How can one antibody satisfy a surface that mixes charged groups with aromatic rings? Burying a charge costs water contacts that a partner must replace, while a ring needs a close-fitting neighbor. This site on a bacterial gluconate 2-dehydrogenase subunit 3 family protein presents both, across helix, strands and loop.

Target: MSAERGSTDQVDDLIELLAPFIDPIIERINVDEFTTVEFIDVMQQDPPTAAAYAEAVRRWHENNPEYAKLVIHGQVIPQLLRRSALVEWAGFAYGEHDPYAVPAWWRKTRST

Starting antibody Fv: VH: QVQLQESGPGLVKPSETLSLTCTVSGFSLTRYSLHWVRQAPGKGLEWLGVISHRGYKNYNTPFTSRLTISVDTSKNQFSLKLSSVTAADTAVYYCARQDNEAFAHWGQGTLVTVSS VL: EIVLTQSPDFQSVTPKEKVTITCRASQSVFDFLHWYQQKPDQSPKLLIKHATTLESGIPSRFSGSGSGTDFTLTINSLEAEDAATYYCQQSYSARATFGQGTKLEIK

In silico complex, binder last:
């Protein structure tokens, strides 16, 4: 059996923590498409959202932040973006580098 | 209506290059990641590679030296070339569009037989 | 490479019964796991995406469960038209992989 510690309950806890920040960040990105890496970079530029990211890392695994980032970049952030009405998943960002997960393209919806 | 349709020769000789075309309609080639998947007779599905909506290509490891995927947006086509074929390359070849991480739209498939 | 191992390879089943097919991943794919049905001489058809989400137009007797490394496709009250081969597929890696398939036949 896998030694994975990222149970569904723990992922849901981080989803709840980060959810209020997702749509505001999307609205600050002024281009039609962006990658998961670009989204996280914007999250890190704003002190309240950077603090939320740091809290998500600490909550998941205080003593192993690199493992926490694997889960946050690979599962938590992508699930939040999939749930947002402001974007749709538009493929893997092949060729883009993130040390924690393969990033994806997210395309803004054109809803009125 | 989203449609994909594979076309190409049914028979290819060993050591030659297999060339297939997927003709699409109902969507823009520049908006979606497009994949090739094959299935040898009586066997399972094997992923071959992808061309992303931004033109980046990624090939399954065993095929990196033999496979080329390309797109021609003016013809609504994307293509596969597989060089130096052997009988092991006999399969039904599918093109597929990736929607929300899954392969939601598939062509009907085309059988390619590698035989002398 | 992420290997997906399905079980069983083959199962002969009676209509109206519950059928369970499993898919085990060699490492966590979280919920980036999808299920397809393929009838003879047809293209694969998407049934379930993201482990549990039923694709539009698919009968409610199909359901999916699991996350991480262990996933299950369930057919409640099997119908004759469900005779097919079923595949799991992961999209966690940029290099997609499929399970080897599970063939269901109706008795």
């Amino acid at each position: 059996m896998s030694a994975e510690r990222g149970s569904t309950d723990q992922v849901d806890d981080l989803i709840e923590l980060l959810a209020p920040f997702i749509d505001p960040i999307i609205e600050r990105i002024n281009v039609d498409e962006f990658t998961t890496v670009e989204f996280i970079d914007v999250m890190q530029q704003d002190p309240p959202t950077a603090a939320a990211y740091a809290e998500a890392v600490r909550r998941w695994h205080e003593n192993n932040p690199e493992y926490a980032k694997l889960v946050i970049h690979g599962q938590v952030i992508p699930q939040l973006l999939r749930r947002s009405a402001l974007v749709e998943w538009a493929g893997f960002a092949y060729g883009e580098h993130d040390p924690y997960a393969v990033p994806a393209w997210w395309r803004k919806t054109r809803s009125t | 209506q989203v449609q994909l349709q594979e076309s190409g020769p049914g028979l290819v000789k060993p050591s030659e290059t297999l060339s297939l075309t997927c003709t699409v309609s109902g969507f823009s080639l520049t908006r979606y990641s497009l994949h090739w998947v094959r299935q040898a007779p009586g066997k399972g599905l094997e992923w071959l590679g992808v061309i992303s909506h931004r033109g980046y290509k990624n090939y399954n490891t065993p095929f990196t030296s033999r496979l080329t995927i390309s797109v021609d947006t003016s013809k609504n086509q994307f293509s596969l070339k597989l060089s130096s074929v052997t009988a092991a390359d006999t399969a039904v070849y599918y093109c597929a569009r990736q929607d929300n991480e899954a392969f939601a739209h598939w062509g009907q498939g085309t059988l390619v037989t590698v035989s002398s | 490479e992420i290997v997906l191992t399905q079980s069983p390879d083959f199962q002969s089943v009676t209509p109206k019964e519950k059928v369970t097919i499993t898919c085990r991943a060699s490492q966590s794919v979280f919920d980036f796991l999808h299920w397809y049905q393929q009838k003879p001489d047809q293209s694969p058809k998407l049934l379930i995406k993201h482990a549990t989400t039923l694709e539009s137009g698919i009968p409610s007797r199909f359901s999916g469960s699991g996350s991480g490394t262990d996933f299950t496709l369930t057919i409640n009250s099997l119908e004759a038209e469900d005779a097919a081969t079923y595949y799991c597929q992961q999209s966690y890696s940029a290099r997609a992989t499929f399970g080897q398939g599970t063939k269901l036949e109706i008795k």

Binder residues carry the prefix VH or VL, and unprefixed residues belong to the target. Numbering is sequential along each chain. All structures and mutation effects here are computed, not measured.

## Candidate 1: VH 101 and VL 94

VH Glu101 forms a salt bridge with Arg82 and rests against Trp89, while VL Ala94 touches Tyr94. With serine in place of each, does the binder hold on any differently?

Yes, it is predicted to lose much of its hold. No reliable pose emerges. Losing the charge pair is a plausible cause, but the two mutations cannot be separated.

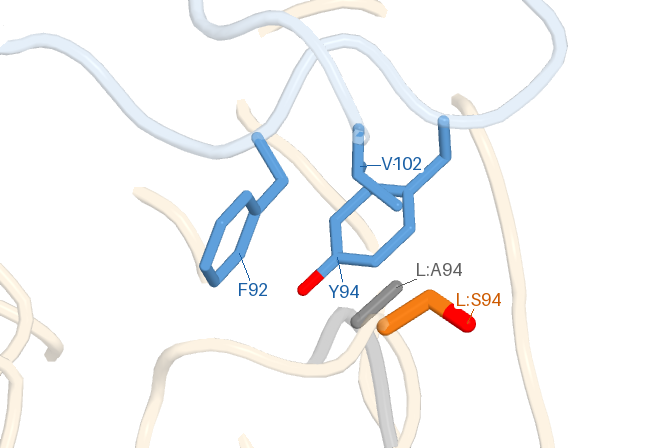
Serine (orange) in place of VL Ala94 (gray) is overlaid on the earlier pose, with target Phe92, Tyr94 and Val102 in blue. Throughout, dashed lines are the polar contacts of just the one model drawn; the text follows the consensus of the predictions, so the two can differ.

## Candidate 2: VH 101 and VL 30

VH Glu101 pairs with Arg82, and VL Phe30 lies against the helix at Val71 and Gln75. How do arginine in place of VH Glu101 and threonine in place of VL Phe30 alter recognition?

Predicted recognition worsens sharply, leaving the new contacts uncertain. Arginine may repel Arg82, and threonine may be too small to cover the helix.

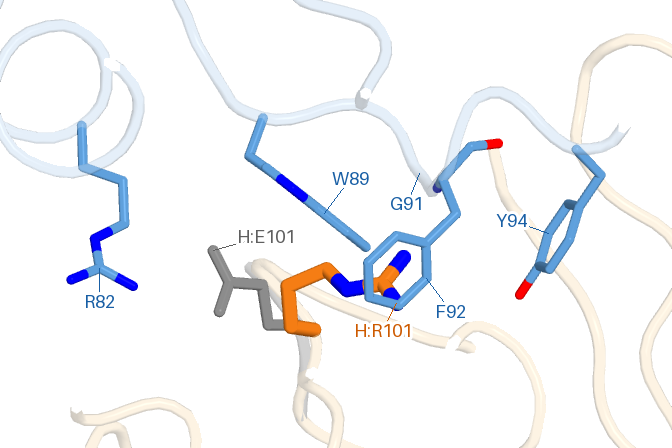
Arginine in place of VH Glu101 is overlaid on the earlier pose near Arg82 and Trp89.

## Candidate 3: VH 58

VH Asn58 rests against Tyr94. True or false: lysine in place of VH Asn58 would favor binding.

True, according to the prediction, and the mutation enters the working design. Lysine touches the same tyrosine, so the contacts do not explain the gain, though its longer hydrocarbon stem might suit the ring better.

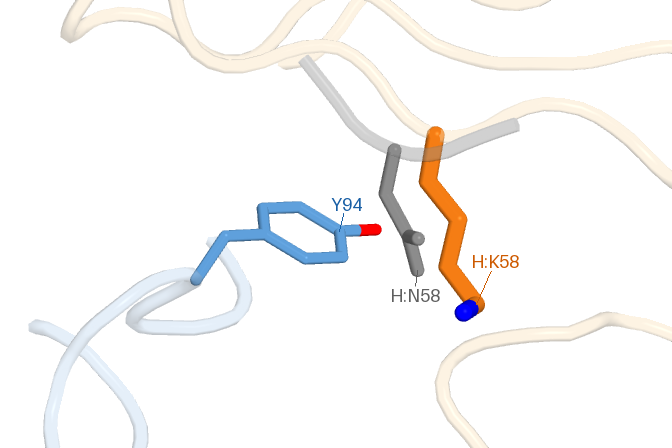
Lysine in place of VH Asn58 appears with Tyr94.

## Candidate 4: VL 30 and VL 50

VL Phe30 now touches Gln75, and VL His50 lies against Arg82 and hydrogen-bonds to it. Should we prioritize glutamine in place of VL Phe30 with leucine in place of VL His50?

No, predicted binding falls steeply, with no dependable pose. Leucine's side chain cannot make that hydrogen bond, and glutamine offers less nonpolar surface. Either could matter.

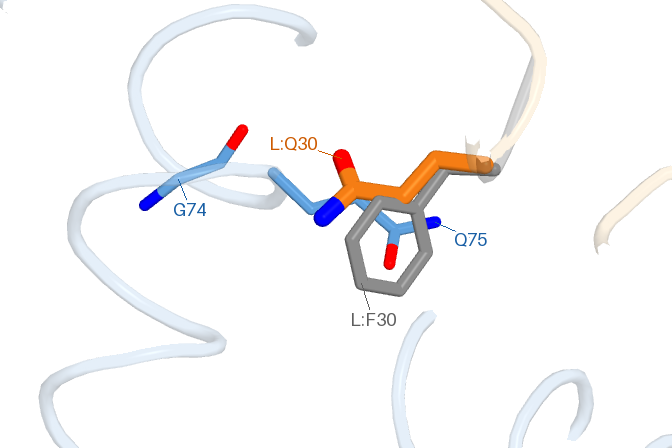
Glutamine in place of VL Phe30 is overlaid on the earlier pose near Gly74 and Gln75.

## Candidate 5: VL 31

VL Asp31 touches Gln79 and forms a salt bridge with Arg82. With proline in place of VL Asp31, is binding increased, decreased or unchanged?

Greatly decreased, in the prediction, and the pose is unresolved. Proline removes the negative charge but also constrains the backbone, so a distorted loop may share the blame.

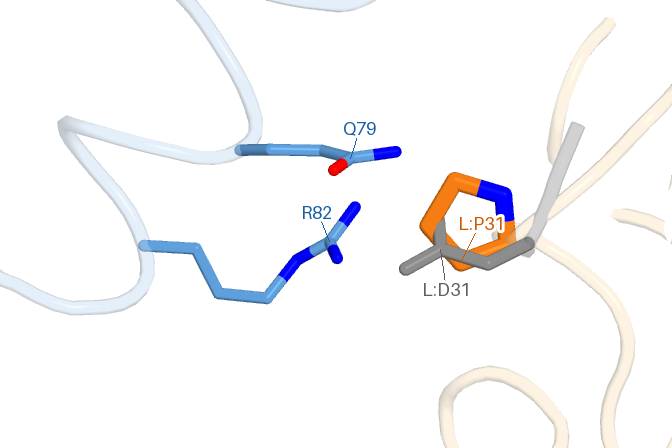
Proline in place of VL Asp31 is overlaid on the earlier pose near Gln79 and Arg82.

## Candidate 6: VH 101 and VL 50

VH Glu101 and VL His50 both engage Arg82. If we put isoleucine in place of VH Glu101 and lysine in place of VL His50, does the grip change?

Yes, the modelled grip is far weaker, and no trustworthy pose remains. Together the mutations remove an acid and add a positive charge beside Arg82, probably making it costly to bury.

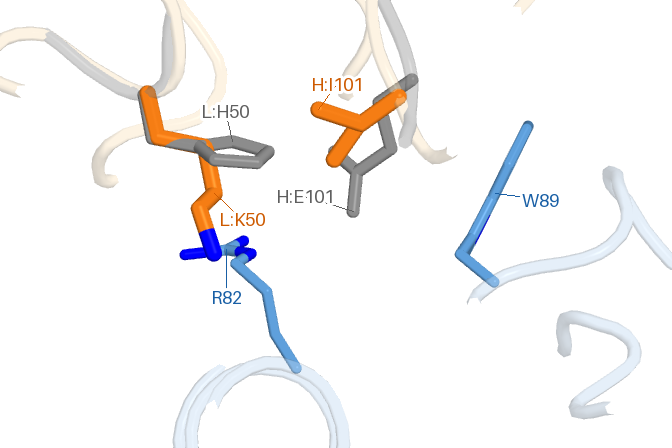
Lysine in place of VL His50 and isoleucine in place of VH Glu101 are overlaid on the earlier pose near Arg82 and Trp89.

## Candidate 7: VL 91 and VL 92

VL Ser91 grazes Phe92, and VL Tyr92 brushes Gly74 and Phe92. How do isoleucine in place of VL Ser91 and lysine in place of VL Tyr92 affect recognition?

Computed recognition becomes much worse, with no settled pose. Such light contacts do not explain the loss, although these residues may help shape their loop.

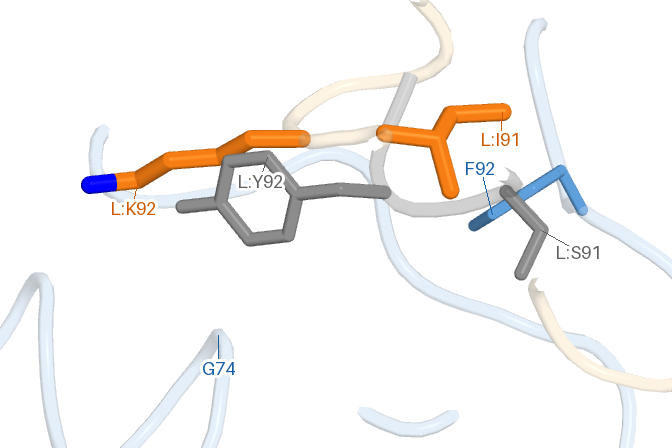
Isoleucine in place of VL Ser91 and lysine in place of VL Tyr92 appear with Gly74 and Phe92.

## Candidate 8: VH 31 and VL 31

VH Arg31 lies against Arg107 despite their like charges and hydrogen-bonds to it through its backbone. VL Asp31 meets Gln79 and Arg82. True or false: glycine in place of VH Arg31 with tryptophan in place of VL Asp31 would favor binding.

False; the pair is predicted to disfavor it strongly. The pose is uncertain, but tryptophan gives up a salt bridge and may crowd the helix, while glycine may loosen its own loop.

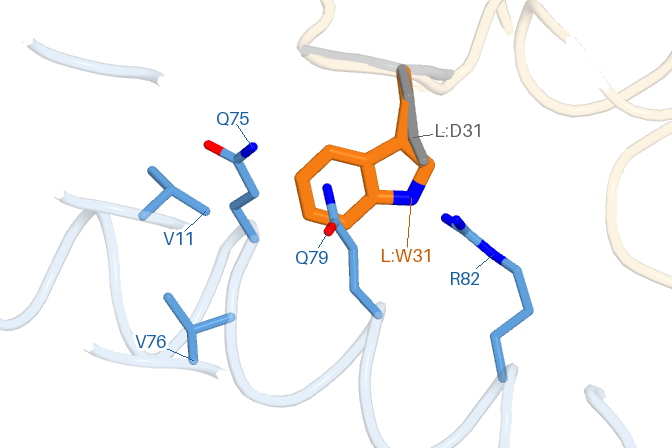
Tryptophan in place of VL Asp31 is overlaid on the earlier pose near Gln75, Gln79 and Arg82.

## Candidate 9: VH 101 and VL 94

With VH Lys58 present, VH Glu101 still meets Arg82 and Trp89, and VL Ala94 touches Phe92 and Tyr94. Does serine in place of both VH Glu101 and VL Ala94 deserve priority in this setting?

No, expected binding again drops far, without a reliable pose. The lysine evidently cannot compensate for this pair.

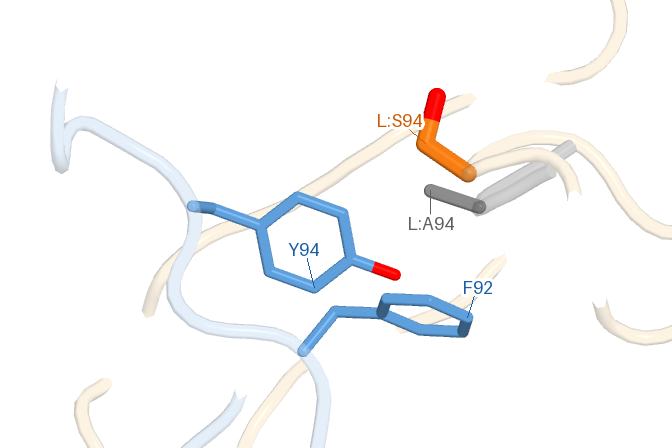
Serine in place of VL Ala94 is overlaid on the earlier pose near Phe92 and Tyr94.

## Candidate 10: VH 31 and VH 56

VH Arg31 contacts Arg107, and VH Tyr56 leans on Tyr94. Do glutamine in place of VH Arg31 and leucine in place of VH Tyr56 leave binding increased, decreased or unchanged?

Predicted binding is greatly decreased, and the new contacts are unclear. Any relief of charge repulsion seems outweighed, perhaps by poorer packing at Tyr94 or Arg107.

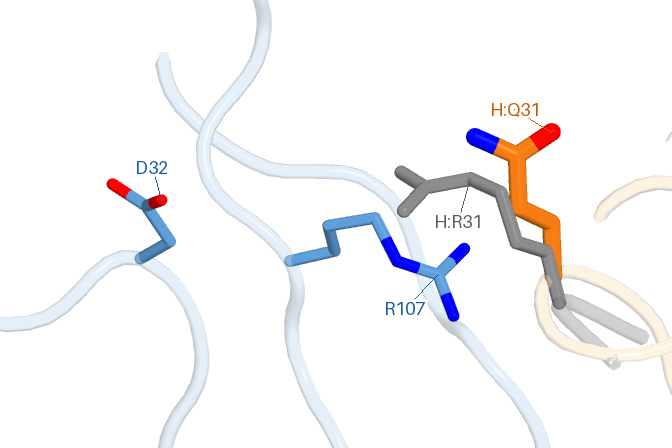
Glutamine in place of VH Arg31 appears with Asp32 and Arg107.

## Candidate 11: VL 93 and VL 94

VL Ser93 skims Phe92, while VL Ala94 sits against Phe92 and Tyr94. With threonine in place of VL Ser93 and glycine in place of VL Ala94, does the binder hold on differently?

Yes, it is predicted to hold better, and both mutations carry forward. Threonine grazes Val102, the glycine backbone hydrogen-bonds to Tyr94, and VL Phe32 loses contact with Arg82. Glycine may let the backbone approach more closely, though neither mutation is tested alone.

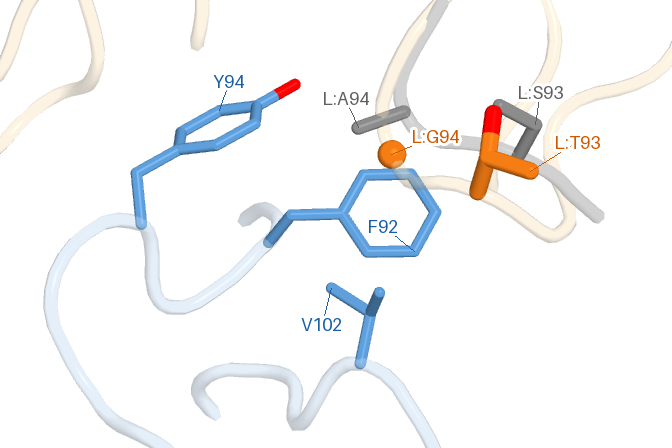
Threonine in place of VL Ser93 and glycine in place of VL Ala94 appear with Phe92, Tyr94 and Val102.

## Candidate 12: VL 32

VL Phe32 now rests on Gly74. How does histidine in place of VL Phe32 alter recognition?

Modelled recognition improves, and histidine joins the working design. It hydrogen-bonds to the backbone of Gly74, a likely source of the gain, since phenylalanine's ring has no equivalent donor.

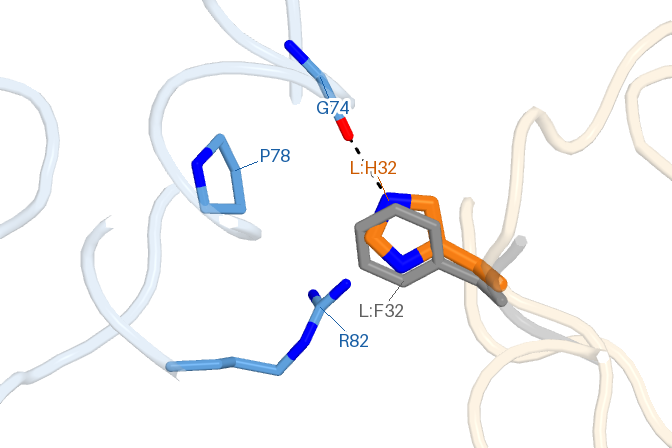
Histidine in place of VL Phe32 appears with Gly74, Pro78 and Arg82.

## Candidate 13: VH 54 and VL 92

VH Arg54 forms a salt bridge with Glu33 and lies on Trp105, while VL Tyr92 now brushes Tyr100 and Val102. True or false: lysine in place of VH Arg54 with arginine in place of VL Tyr92 would favor binding.

True, as computed, and both are kept. Lysine preserves both contacts, arginine lightly touches Leu70 and Val102, and VL Phe30 gains contact with Gly74. A closer fit on the helix is possible, but neither mutation can claim the credit.

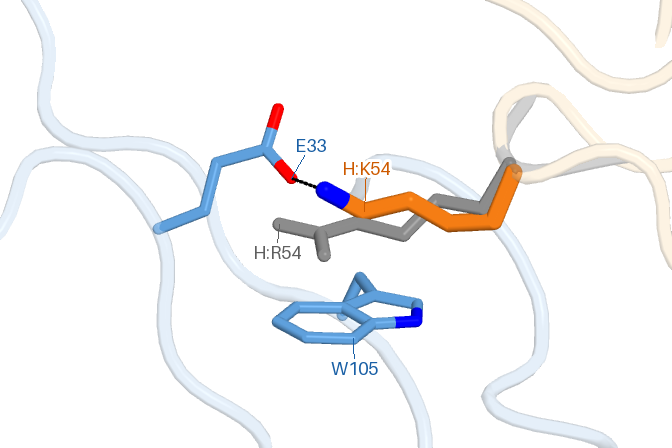
Lysine in place of VH Arg54 appears with Glu33 and Trp105.

## Candidate 14: VL 30

VL Phe30 now covers Leu70, Val71, Gly74 and Gln75. Should we prioritize histidine in place of VL Phe30?

No, predicted binding falls sharply, and no credible pose results. A ring alone is apparently insufficient: histidine is probably too polar for this largely nonpolar patch.

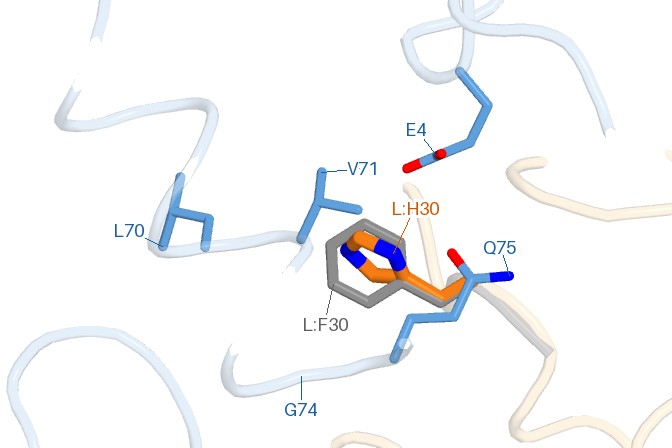
Histidine in place of VL Phe30 is overlaid on the earlier pose near Leu70, Val71, Gly74 and Gln75.

## Candidate 15: VH 54 and VL 30

VH Lys54 meets Glu33 and Trp105, and VL Phe30 covers the helix. With arginine in place of VH Lys54 and glutamine in place of VL Phe30, is binding increased, decreased or unchanged?

Computed binding is greatly decreased, and the pose is unreliable. Earlier working designs tolerate this arginine, so suspicion falls on the polar glutamine, although it is not isolated.

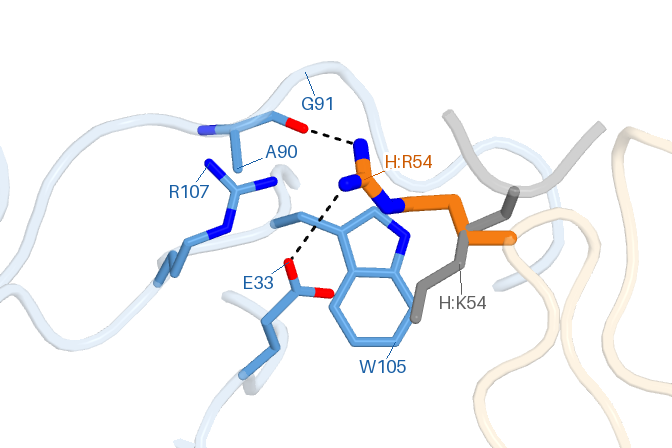
Arginine in place of VH Lys54 appears with Glu33 and Trp105.

## Candidate 16: VL 30 and VL 94

VL Phe30 spans the same helix patch, and the VL Gly94 backbone bonds to Tyr94. If we put methionine in place of VL Phe30 and alanine in place of VL Gly94, does the hold change?

Yes, the predicted hold weakens. Methionine reaches Leu70, Gly74 and Gln75 but misses Val71, and alanine touches Tyr94 without the hydrogen bond. New contacts from VH Asn100 and VL His50 to Arg82, and from VL Asp31 to Gln75, apparently fail to compensate.

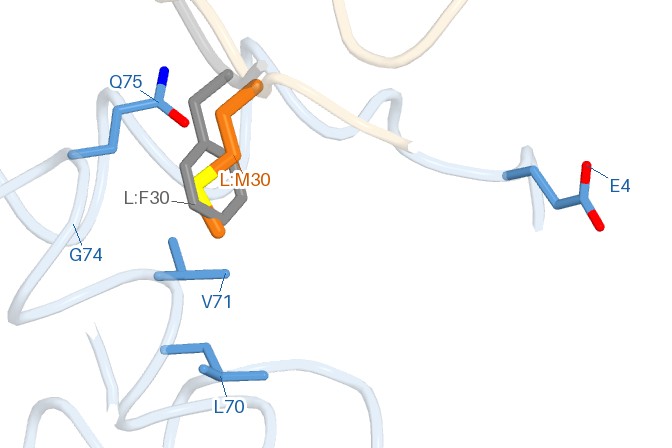
Methionine in place of VL Phe30 appears with Leu70, Val71, Gly74 and Gln75.

## Candidate 17: VH 33

VH Ser33 only just reaches Gly91 and Phe92. How does aspartate in place of VH Ser33 alter recognition?

Predicted recognition is essentially unchanged, so serine stays. Aspartate rests on Gly91 and hydrogen-bonds to the Phe92 backbone, but stripping water from its charge may cancel the benefit.

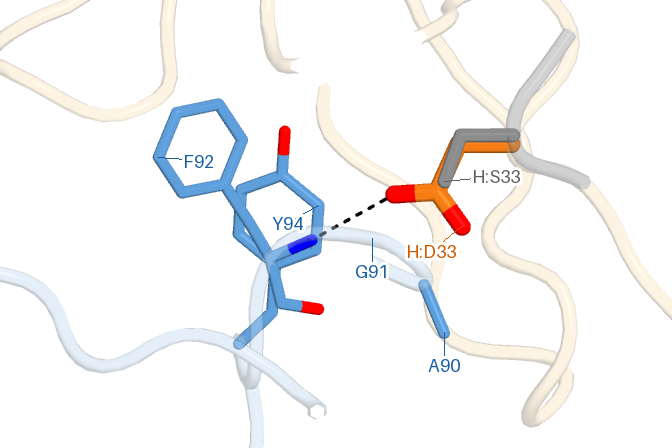
Aspartate in place of VH Ser33 appears with Gly91 and Phe92.

## Candidate 18: VL 30

VL Phe30 still contacts Leu70, Val71, Gly74 and Gln75. True or false: leucine in place of VL Phe30 would favor binding.

False; predicted binding is about the same, and phenylalanine stays. Leucine keeps all those contacts except Val71. Elsewhere, VL Asp31 reaches Gln75 and VL His50 hydrogen-bonds to Arg82, while VH Glu101 loses its salt bridge. Nonpolar bulk seems to matter more here than aromaticity.

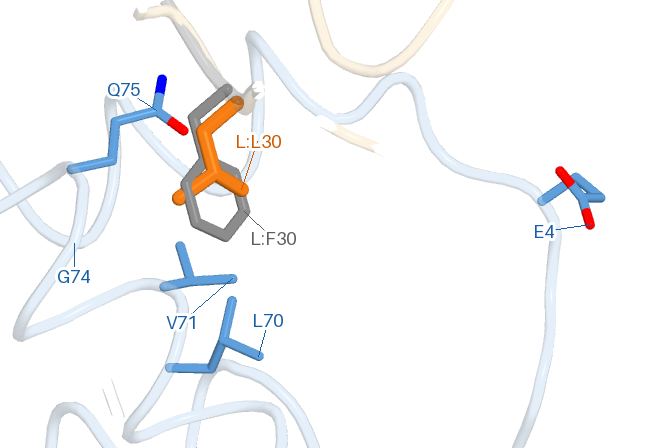
Leucine in place of VL Phe30 appears with Leu70, Val71, Gly74 and Gln75.

## What this target wants

Candidate 13 is the best overall, with a predicted interface that is confident and far better than the starting one. Its mutations give it VH Lys54, VH Lys58, VL His32, VL Arg92, VL Thr93 and VL Gly94.

Final design: VH: QVQLQESGPGLVKPSETLSLTCTVSGFSLTRYSLHWVRQAPGKGLEWLGVISHKGYKKYNTPFTSRLTISVDTSKNQFSLKLSSVTAADTAVYYCARQDNEAFAHWGQGTLVTVSS VL: EIVLTQSPDFQSVTPKEKVTITCRASQSVFDHLHWYQQKPDQSPKLLIKHATTLESGIPSRFSGSGSGTDFTLTINSLEAEDAATYYCQQSRTGRATFGQGTKLEIK

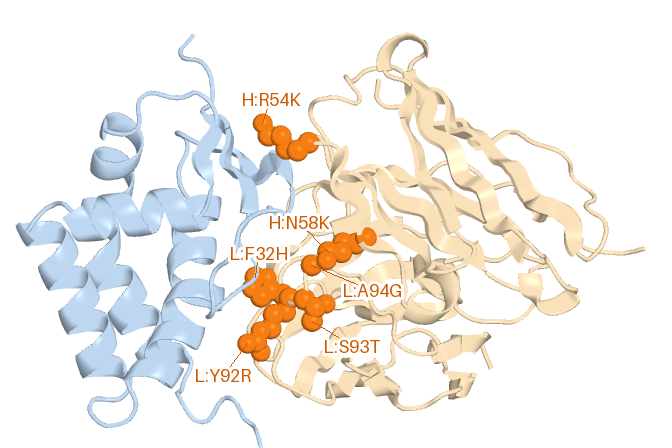
The final complex shows the target in pale blue and the binder in pale orange, with side chains that differ from the start as orange spheres.

On the helix, the predictions favor a sizeable nonpolar side chain at VL 30, either phenylalanine or leucine, and a hydrogen-bonding histidine at VL 32. Around Arg82 they favor acids at VL 31 and VH 101, although VH Glu101 is never mutated alone and its salt bridge can lapse without cost when other contacts form.

At Tyr94, the favored arrangement combines the ring of VH Tyr56, the long side chain of VH Lys58 and the backbone of VL Gly94. Along the strands, it keeps VH His53 and a positive charge at VH 54 beside Glu33 and Trp105, with VH Arg31 meeting Glu88 and Arg107.

The predictions argue against polar residues at VL 30 and proline at VL 31. Less certainly, because the evidence comes from paired mutations, they also discourage adding positive charge beside Arg82 or replacing VH Arg31, VH Tyr56 or the small VL Ser91.